The target is a cyclic nucleotide-binding domain-containing protein from Bacteroidota.

Target sequence: MNKNLLKENILKNVEISNADMNKICDHFEPYTVQKGEFLLTQGSICKFEGFVLEGCFRVFTLDKKGNENTLYFAAKDWWLMDLDSFMNQTPSDLNMQALENSKVLMIDKSNKQFLYEQLPVVEKLFRIMSQKSIAAWQRRVVRNHSLTAKERYQYFIDTYSEIASKLTDRQISSYLGITHEFLSKIKKKKE

Starting antibody Fv, with heavy (H:) and light (L:) chains each numbered sequentially: VH: EVQLVESGGGLVKPGGSLRLSCAASGEAFRLYDMHWVRQTPEKRLEWVATISNNGGYTYFPDSVKGRFTISRDNAKNSLYLQMNSLRAEDTAVYYCARSSEDEQWLAPYGMGVWGQGTTVTVSS VL: DIVMTQTPLSLSVTPGQPASISCKSSQRLVDELGNLNLNWYLQKPGQSPQLLIYYATNRASGVPDRFSGSGSGTDFTLKISRVEAEDVGVYYCMQNVQLPYTFGGGTKVEIK

In silico complex, binder last:
């Protein structure tokens, strides 16, 4: 399986030697996921951190009433994990479902710990990605508090245009935190 | 899809003034930083001004600082460039442009949406 | 000011053949979060600039995968794996790591 996309992604975050890059990539194993399959189900322990080579995933929770609340989508060139469950090896609150046939590179906890011990650049890499992730979540939270539903929909379509073409209105409304019926009204006014 | 349309260009004498407008389509104008970029007759691209999403910060290169003012009206989805004390070297096609954001990290980058431009000619 | 130097100034390419454009900056374009703040634009004849690549390597939405960006530090490259007729125009690099934002002088790409 070609790991060039992972190498390119890592280079976006750190400067690294070819030898260290190859050592990192050698600890990632390929995994193929069929459309509709789950990489992680709520209540299970997340035993991996993943990098999406192909396809798209939806990460969501189920509330007590069975309603889906979508946290984010992960497509080609995205990292995919439940960090809390992975780090603590505790049951996850998240579901990760493939929306199309997908390929993921995965590393387990023991191999990731080995890389931390052998390669100082791995600590820098994951620090930088963690900081970027925290900033992204903060931006989403601020926007959910400050934007109208129409503005959130327009922002979503503008920002996630390729992913949006792969989603149902129910999945989009779940991400926006609005009802499917309200999303339909927003879309009709744009007609 | 967001569209940007500039207006207000024309012929003006050195020392004169001109006000450019940019109308943005769509619902989320107030989320984005906005920019003016000009293209000289020699086809060089020059950044001219930036205004933050809420209008709280403005930035200019030294070549126009003190002569140009950028403003926005988020209620009207509009961006403006007031150009004073115009010089021959300000002759260019002026584009308005909007920041875009990375879909994974939601961090702003580059100028992902551009208008069609409006021509400003400064000559005696 | 960060000076952006593009080479070559012009490029004549047989359709279907690769093309490569260089952009060099007078200062490093990497920020504290590791982002390479280098963008590539294409201006087709009679059109406004359009974004092709951001953060040195990320394709903007709708940009064909024959376009790829690479580089680090101060040296950046835009590659077109197979040049098509619609790829003609002027290519510009731009840095936005610090003010004032600055563009390269442009590289004109033509079909032989």
């Amino acid at each position: 399986m070609n790991k060039n996309l992972l190498k390119e992604n890592i280079l976006k975050n750190v400067e690294i030697s070819n030898a260290d890059m190859n050592k990192i990539c050698d600890h990632f194993e390929p995994y193929t996921v069929q459309k509709g399959e789950f990489l992680l189900t709520q209540g299970s322990i997340c035993k991996f951190e993943g990098f999406v080579l192909e396809g798209c995933f939806r990460v969501f929770t189920l509330d007590k009433k069975g309603n889906e609340n979508t946290l984010y989508f992960a497509a080609k060139d995205w990292w995919l994990m439940d960090l809390d469950s992975f780090m603590n090896q505790t049951p996850s609150d998240l579901n990760m479902q493939a929306l199309e046939n997908s390929k993921v590179l995965m590393i387990d906890k023991s191999n990731k710990q080995f890389l931390y011990e052998q390669l100082p650049v791995v600590e820098k890499l994951f620090r930088i990605m963690s900081q970027k992730s925290i900033a992204a979540w903060q931006r989403r939270v601020v926007r959910n508090h400050s934007l109208t539903a129409k503005e959130r929909y327009q922002y979503f379509i503008d920002t996630y245009s390729e992913i949006a073409s792969k989603l149902t209105d129910r999945q989009i409304s779940s991400y926006l935190g609005i009802t499917h019926e309200f999303l339909s009204k927003i879309k009709k006014k744009k007609e | 899809e967001v569209q940007l349309v500039e207006s207000g260009g024309g012929l003006v004498k050195p020392g004169g003034s001109l006000r450019l407008s940019c109308a943005a389509s769509g619902e989320a104008f107030r989320l984005y930083d906005m920019h003016w970029v000009r293209q000289t007759p020699e086809k060089r691209l020059e950044w001219v001004a930036t205004i933050s999403n809420n209008g709280g910060y403005t930035y200019f290169p030294d070549s126009v600082k003190g002569r140009f003012t950028i403003s926005r009206d988020n209620a009207k989805n509009s961006l403006y460039l007031q150009m004073n004390s115009l010089r021959a070297e300000d002759t260019a096609v002026y584009y308005c442009a909007r920041s875009s954001e990375d879909e994974q990290w939601l961090a702003p980058y580059g100028m992902g949406v551009w208008g069609q431009g409006t021509t400003v000619t400064v000559s005696s | 000011d960060i000076v952006m130097t593009q080479t070559p100034l012009s490029l004549s390419v047989t359709p279907g053949q690769p093309a490569s454009i260089s952009c060099k900056s007078s200062q490093r374009l990497v920020d504290e979060l590791g982002n390479l703040n280098l963008n590539w634009y294409l201006q087709k004849p009679g059109q406004s600039p359009q974004l092709l690549i951001y953060y040195a390597t990320n394709r903007a939405s709708g940009v064909p995968d024959r376009f790829s960006g690479s580089g680090s530090g101060t040296d950046f490259t835009l590659k077109i794996s197979r040049v098509e007729a619609e790829d003609v125009g002027v290519y510009y690099c731009m840095q936005n790591v610090q003010l004032p934002y600055t563009f390269g002088g442009g590289t004109k790409v033509e079909i032989k």

Every structure and effect described here was computed by a prediction model, not measured.

The first trial, L:T57S, removed a methyl group from a CDR-L2 threonine that only grazed the target's Lys12. Predicted binding was essentially unchanged, and the starting design remained the parent, the best design so far and the basis for the next trial. Serine grazed Lys12 in the same way, suggesting that the methyl group contributed little.

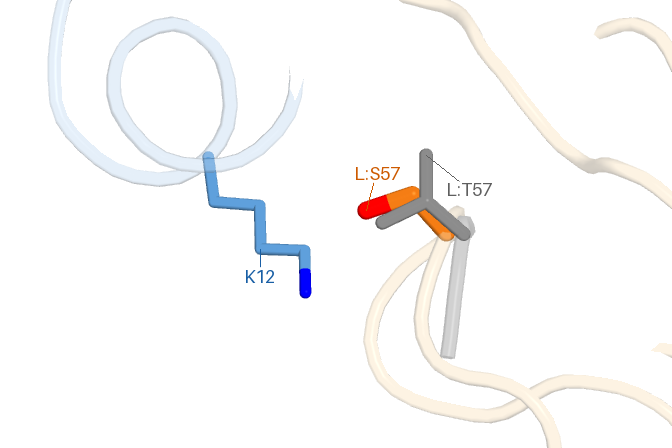
L:T57S beside the target's Lys12, with the old side chain in gray, the new one in orange and the target in blue. Each close-up shows one of several predicted models, with close polar atoms joined by dashes; the text goes by what most predictions agree on, which may be fewer bonds.

Next came H:W105Y in CDR-H3, where the tryptophan lay against the target's Lys132 and Ser133 and made a backbone hydrogen bond to Arg139. Predicted binding stayed about the same, so tryptophan was retained. Tyrosine preserved the packing, although the hydrogen bond disappeared, as did the contact between H:Glu103 and the target's Trp78. A smaller aromatic side chain apparently covered this surface adequately.

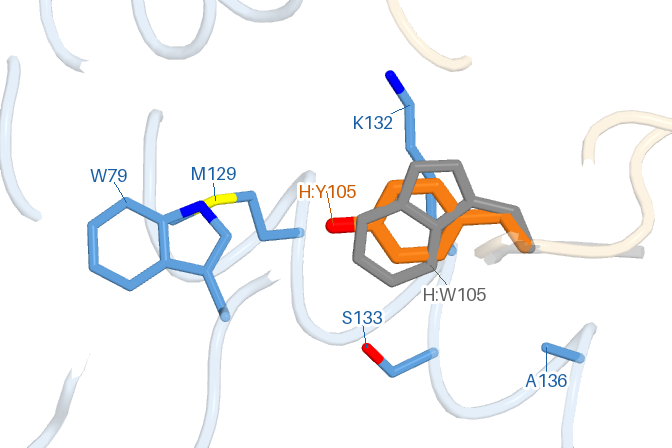
H:W105Y among the target's Trp79, Met129, Lys132, Ser133 and Ala136.

H:L106G stripped the side chain from the neighboring leucine, which rested on the target's Arg139 and Arg140 and hydrogen-bonded to Arg139 through its backbone. The substitution was predicted to weaken binding and was dropped. The variant could not be placed reliably on the target, but glycine plausibly gave up packing while making the loop more flexible.

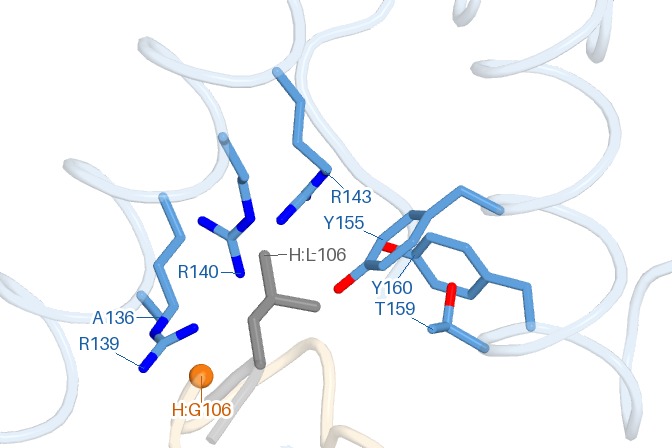
H:L106G with nearby target residues, including Ala136, Arg139, Arg140 and Arg143.

H:L106I exchanged the same leucine, with its contacts to the target's Arg139 and Arg140, for its isomer. Predicted binding was greatly reduced, and leucine stayed. No dependable pose emerged to show why. Isoleucine is just as large but branches closer to the backbone, so side-chain shape may matter here as well as hydrophobicity.

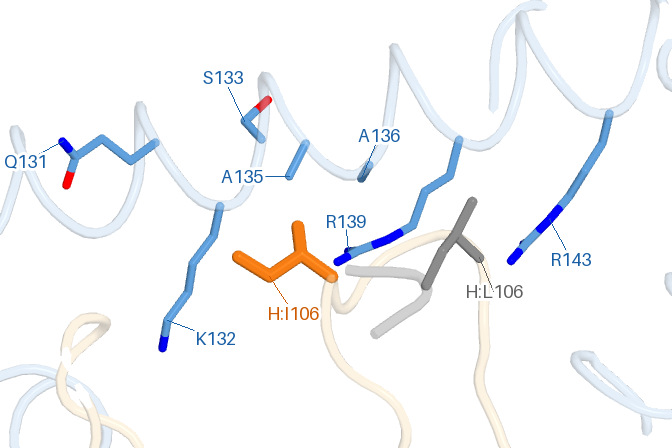
H:L106I laid onto the parent's pose, near target residues including Ala136, Arg139 and Arg143.

In CDR-H1, H:L31Q put a polar amide in place of a leucine that touched the target's Arg143, Leu147 and Tyr155. This was predicted to weaken binding severely, and the parent was kept. The variant's placement was uncertain. One possible cause is that glutamine would shed water beside the target's Leu147 without finding hydrogen bonds in return.

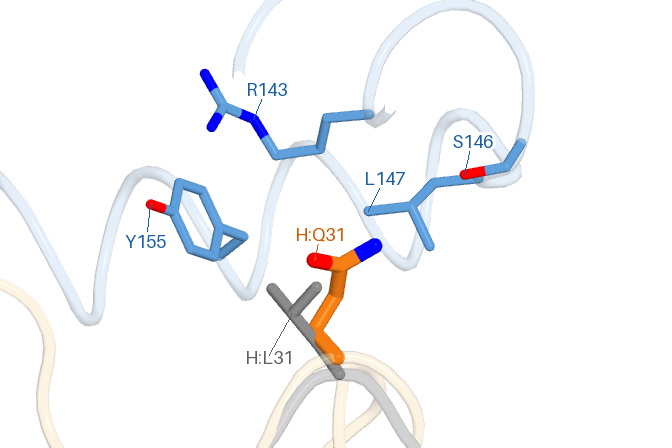
H:L31Q beside the target's Arg143, Ser146, Leu147 and Tyr155.

H:A107Q lengthened a CDR-H3 alanine that made only glancing contact with the target's Arg139. Predicted binding improved, and this variant became the parent. Glutamine brushed the target's Lys132 as well as Arg139. A neutral polar side chain may suit these basic surroundings, but such faint contacts do not clearly explain the gain.

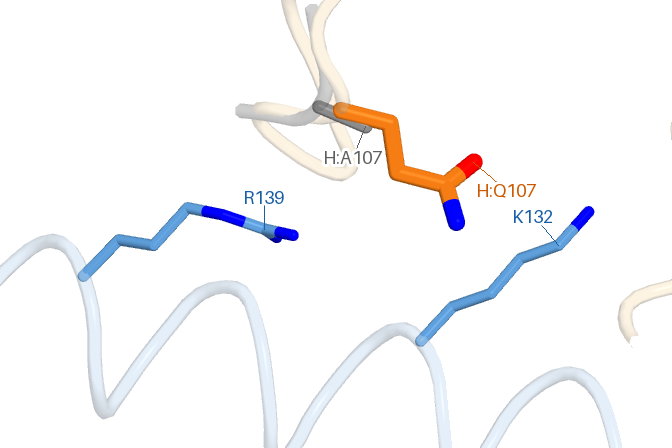
H:A107Q with the target's Lys132 and Arg139.

On this new parent, H:W105V replaced the tryptophan lying against the target's Lys132 and Ser133. Predicted binding fell sharply, and the substitution was discarded. There was no reliable pose to inspect. Since tyrosine had been tolerated, a reasonable inference is that short, branched valine could not supply the broad surface of an aromatic ring.

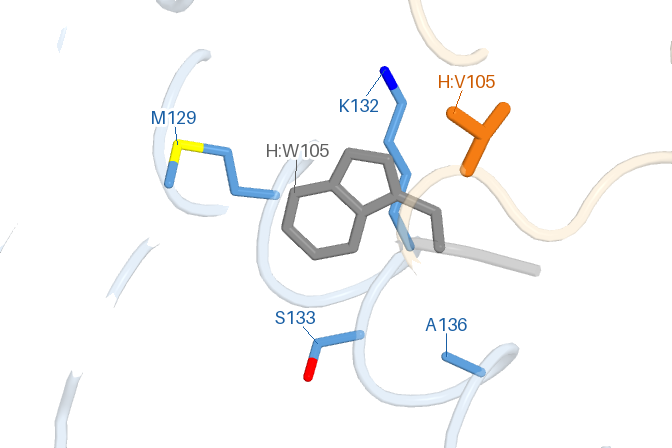
H:W105V beside the target's Met129, Lys132, Ser133 and Ala136.

H:L31D introduced a negative charge where leucine met the target's Arg143, Leu147 and Tyr155. It was predicted to weaken binding greatly and was not kept. The modelled complex was too uncertain to assign contacts. Although aspartate could in principle pair with Arg143, the result echoed the glutamine trial and suggested that this spot disfavors polar groups.

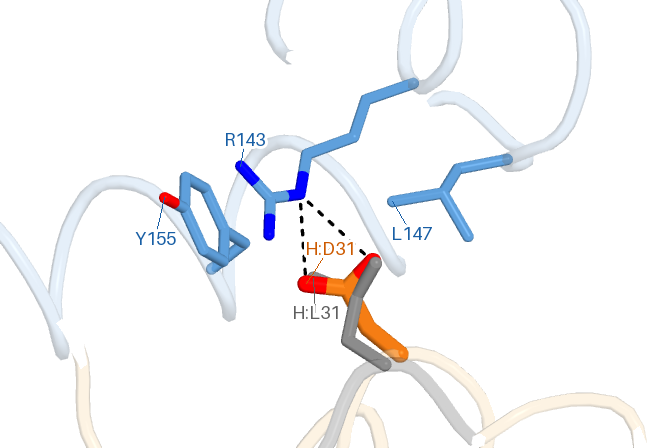
H:L31D with the target's Arg143, Leu147 and Tyr155.

Back in CDR-H3, H:Q104L changed a glutamine that leaned on the target's Trp78 and hydrogen-bonded to the backbone of Asp77 and Trp79. Predicted binding was reduced, so glutamine remained. Leucine still met Trp78, but its side chain could form neither hydrogen bond. The amide's pairing with this target strand was probably worth more than added hydrophobicity.

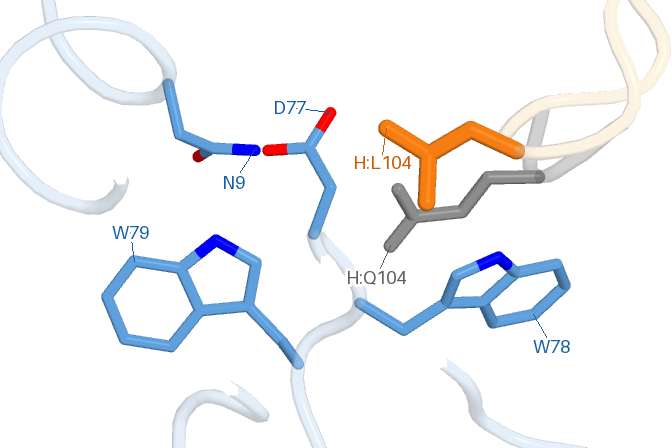
H:Q104L near the target's Asn9, Asp77, Trp78 and Trp79.

H:L31A trimmed the leucine contacting the target's Arg143, Leu147 and Tyr155 to a single methyl group. The substitution was predicted to strengthen binding and joined H:A107Q in the parent. Alanine kept only the Leu147 contact, and H:Glu27 stopped packing against the target's Glu151, so the contacts alone do not account for the improvement. Taken with the glutamine and aspartate trials, the result suggests a site that prefers a nonpolar side chain and fits a small one more comfortably.

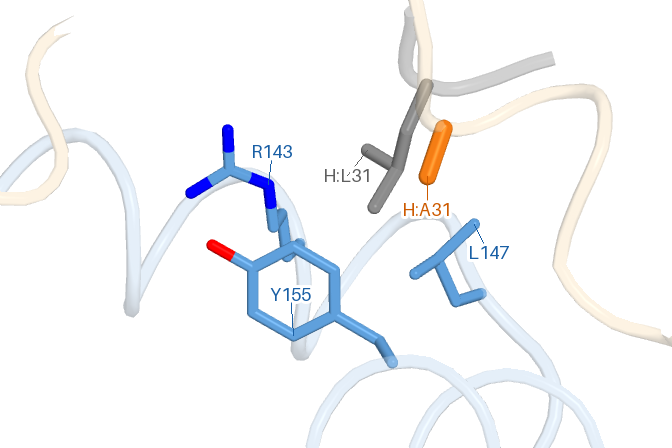
H:L31A beside the target's Arg143, Leu147 and Tyr155.

In CDR-L1, L:L33F enlarged a leucine that sat against the target's Gln131 and Lys132, with a backbone hydrogen bond to the lysine. Predicted binding was about the same, and the parent stood. Phenylalanine reproduced those interactions, while H:Glu103 picked up a contact with the target's Thr159. Either hydrophobic side chain seemed able to fill the role.

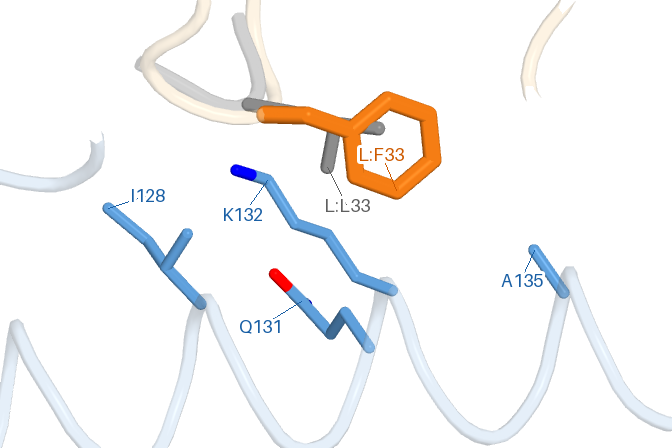
L:L33F with the target's Ile128, Gln131, Lys132 and Ala135.

H:Y32G removed a CDR-H1 tyrosine side chain that packed against the target's Tyr155 and hydrogen-bonded to Asp158. This reduced predicted binding and was set aside. Glycine made no consistent contact with the target, and the salt bridge from H:Arg98 to Asp158 vanished too. The tyrosine may therefore have both engaged the target and supported a neighboring interaction.

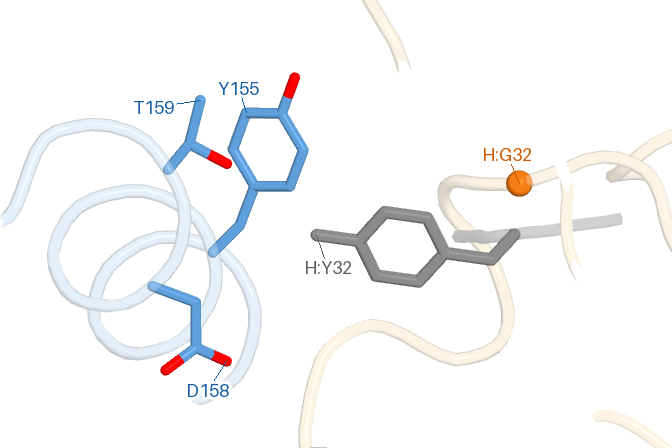
H:Y32G near the target's Tyr155, Asp158 and Thr159.

H:P108S replaced a CDR-H3 proline that just reached the target's Arg139. Predicted binding was effectively unchanged, and proline was retained. Serine had no lasting contact with the target, which suggests that neither the marginal contact nor proline's rigidity counted for much here.

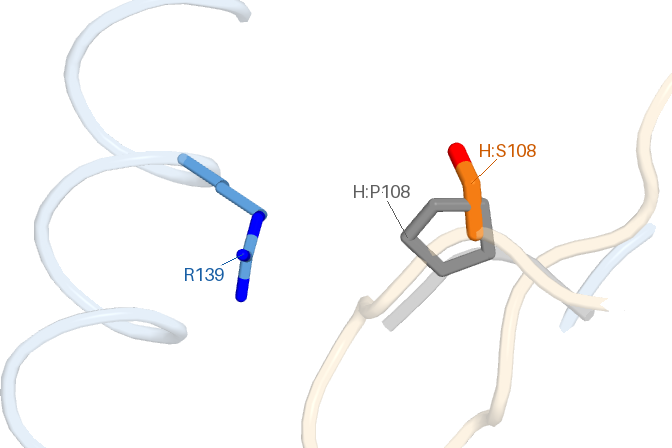
H:P108S with the target's Arg139.

L:L36K placed a positive charge in CDR-L1, at a leucine with no persistent target contact. Predicted binding was improved, and the variant became the parent. Lysine only skimmed the target's Leu11, too little to explain the result. It might be better solvated at the edge of the interface, or it might influence how the loop sits.

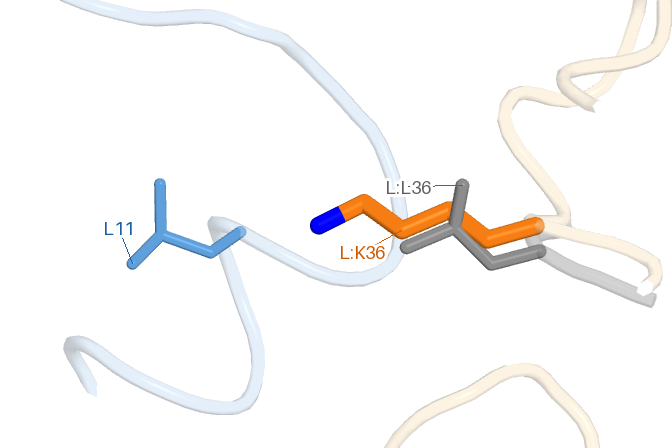
L:L36K beside the target's Leu11.

H:W105R put arginine in place of the tryptophan, which in this parent touched the target's Met129, Lys132 and Ser133 and made a backbone hydrogen bond to Arg139. The substitution was predicted to weaken binding and was rejected. Arginine ended up near the target's Lys12, another positive charge. Hydrogen bonds from H:Glu103 to the target's Tyr160 and from H:Gln104 to its Trp79 were lost, although H:Ala31 gained packing with the target's Tyr155 and H:Leu106 with its Lys132. Charge repulsion and loss of the aromatic surface likely outweighed those additions.

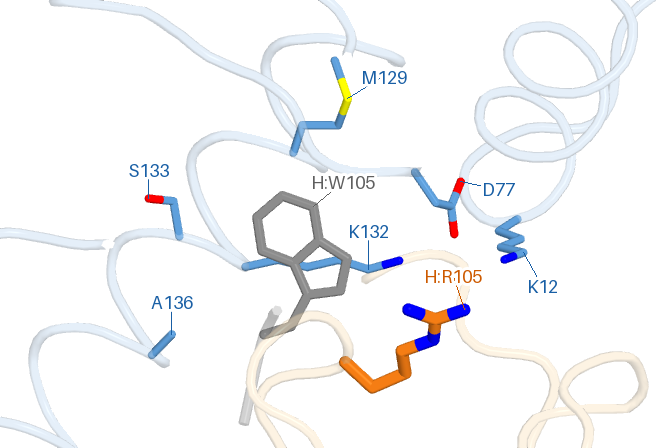
H:W105R among the target's Lys12, Asp77, Met129, Lys132, Ser133 and Ala136.

The best design overall carried H:L31A, H:A107Q and L:L36K. Its predicted binding was greatly improved over the start, and its interface was modelled with confidence.

Final sequence: VH: EVQLVESGGGLVKPGGSLRLSCAASGEAFRAYDMHWVRQTPEKRLEWVATISNNGGYTYFPDSVKGRFTISRDNAKNSLYLQMNSLRAEDTAVYYCARSSEDEQWLQPYGMGVWGQGTTVTVSS VL: DIVMTQTPLSLSVTPGQPASISCKSSQRLVDELGNKNLNWYLQKPGQSPQLLIYYATNRASGVPDRFSGSGSGTDFTLKISRVEAEDVGVYYCMQNVQLPYTFGGGTKVEIK

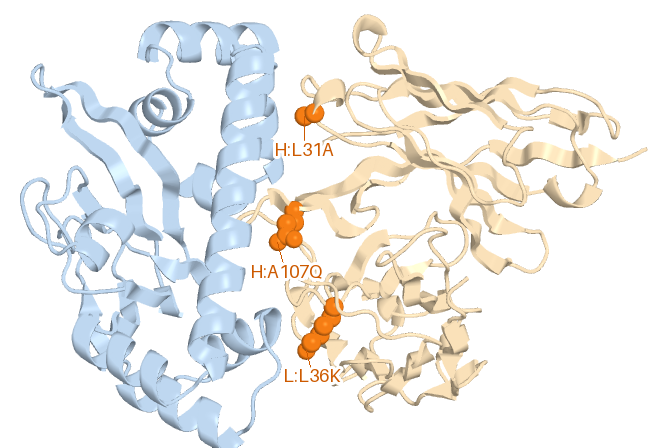
The whole final complex, with the target in pale blue, the binder in pale orange and the side chains of H:L31A, H:A107Q and L:L36K as orange spheres.

Against this target, the predictions favor an interface centered on CDR-H3. It is best served by an amide at H:104 to pair with the backbone of the target's Asp77 and Trp79, an aromatic ring at H:105 against Lys132 and Ser133, and leucine at H:106 beside Ala136 and Arg139. In CDR-H1, they favor a small nonpolar residue at H:31 against the target's Leu147, and tyrosine at H:32 to meet Tyr155 and share Asp158 with H:Arg98. Glutamine at H:107 and lysine at L:36 are preferred despite their faint contacts, while H:108, L:33 and L:57 each tolerated the one alternative tried.

The changes to avoid are those predicted to weaken binding: glutamine or aspartate at H:31, glycine at H:32 or H:106, a purely hydrophobic side chain at H:104, valine or a positive charge at H:105, and even the seemingly conservative isoleucine at H:106.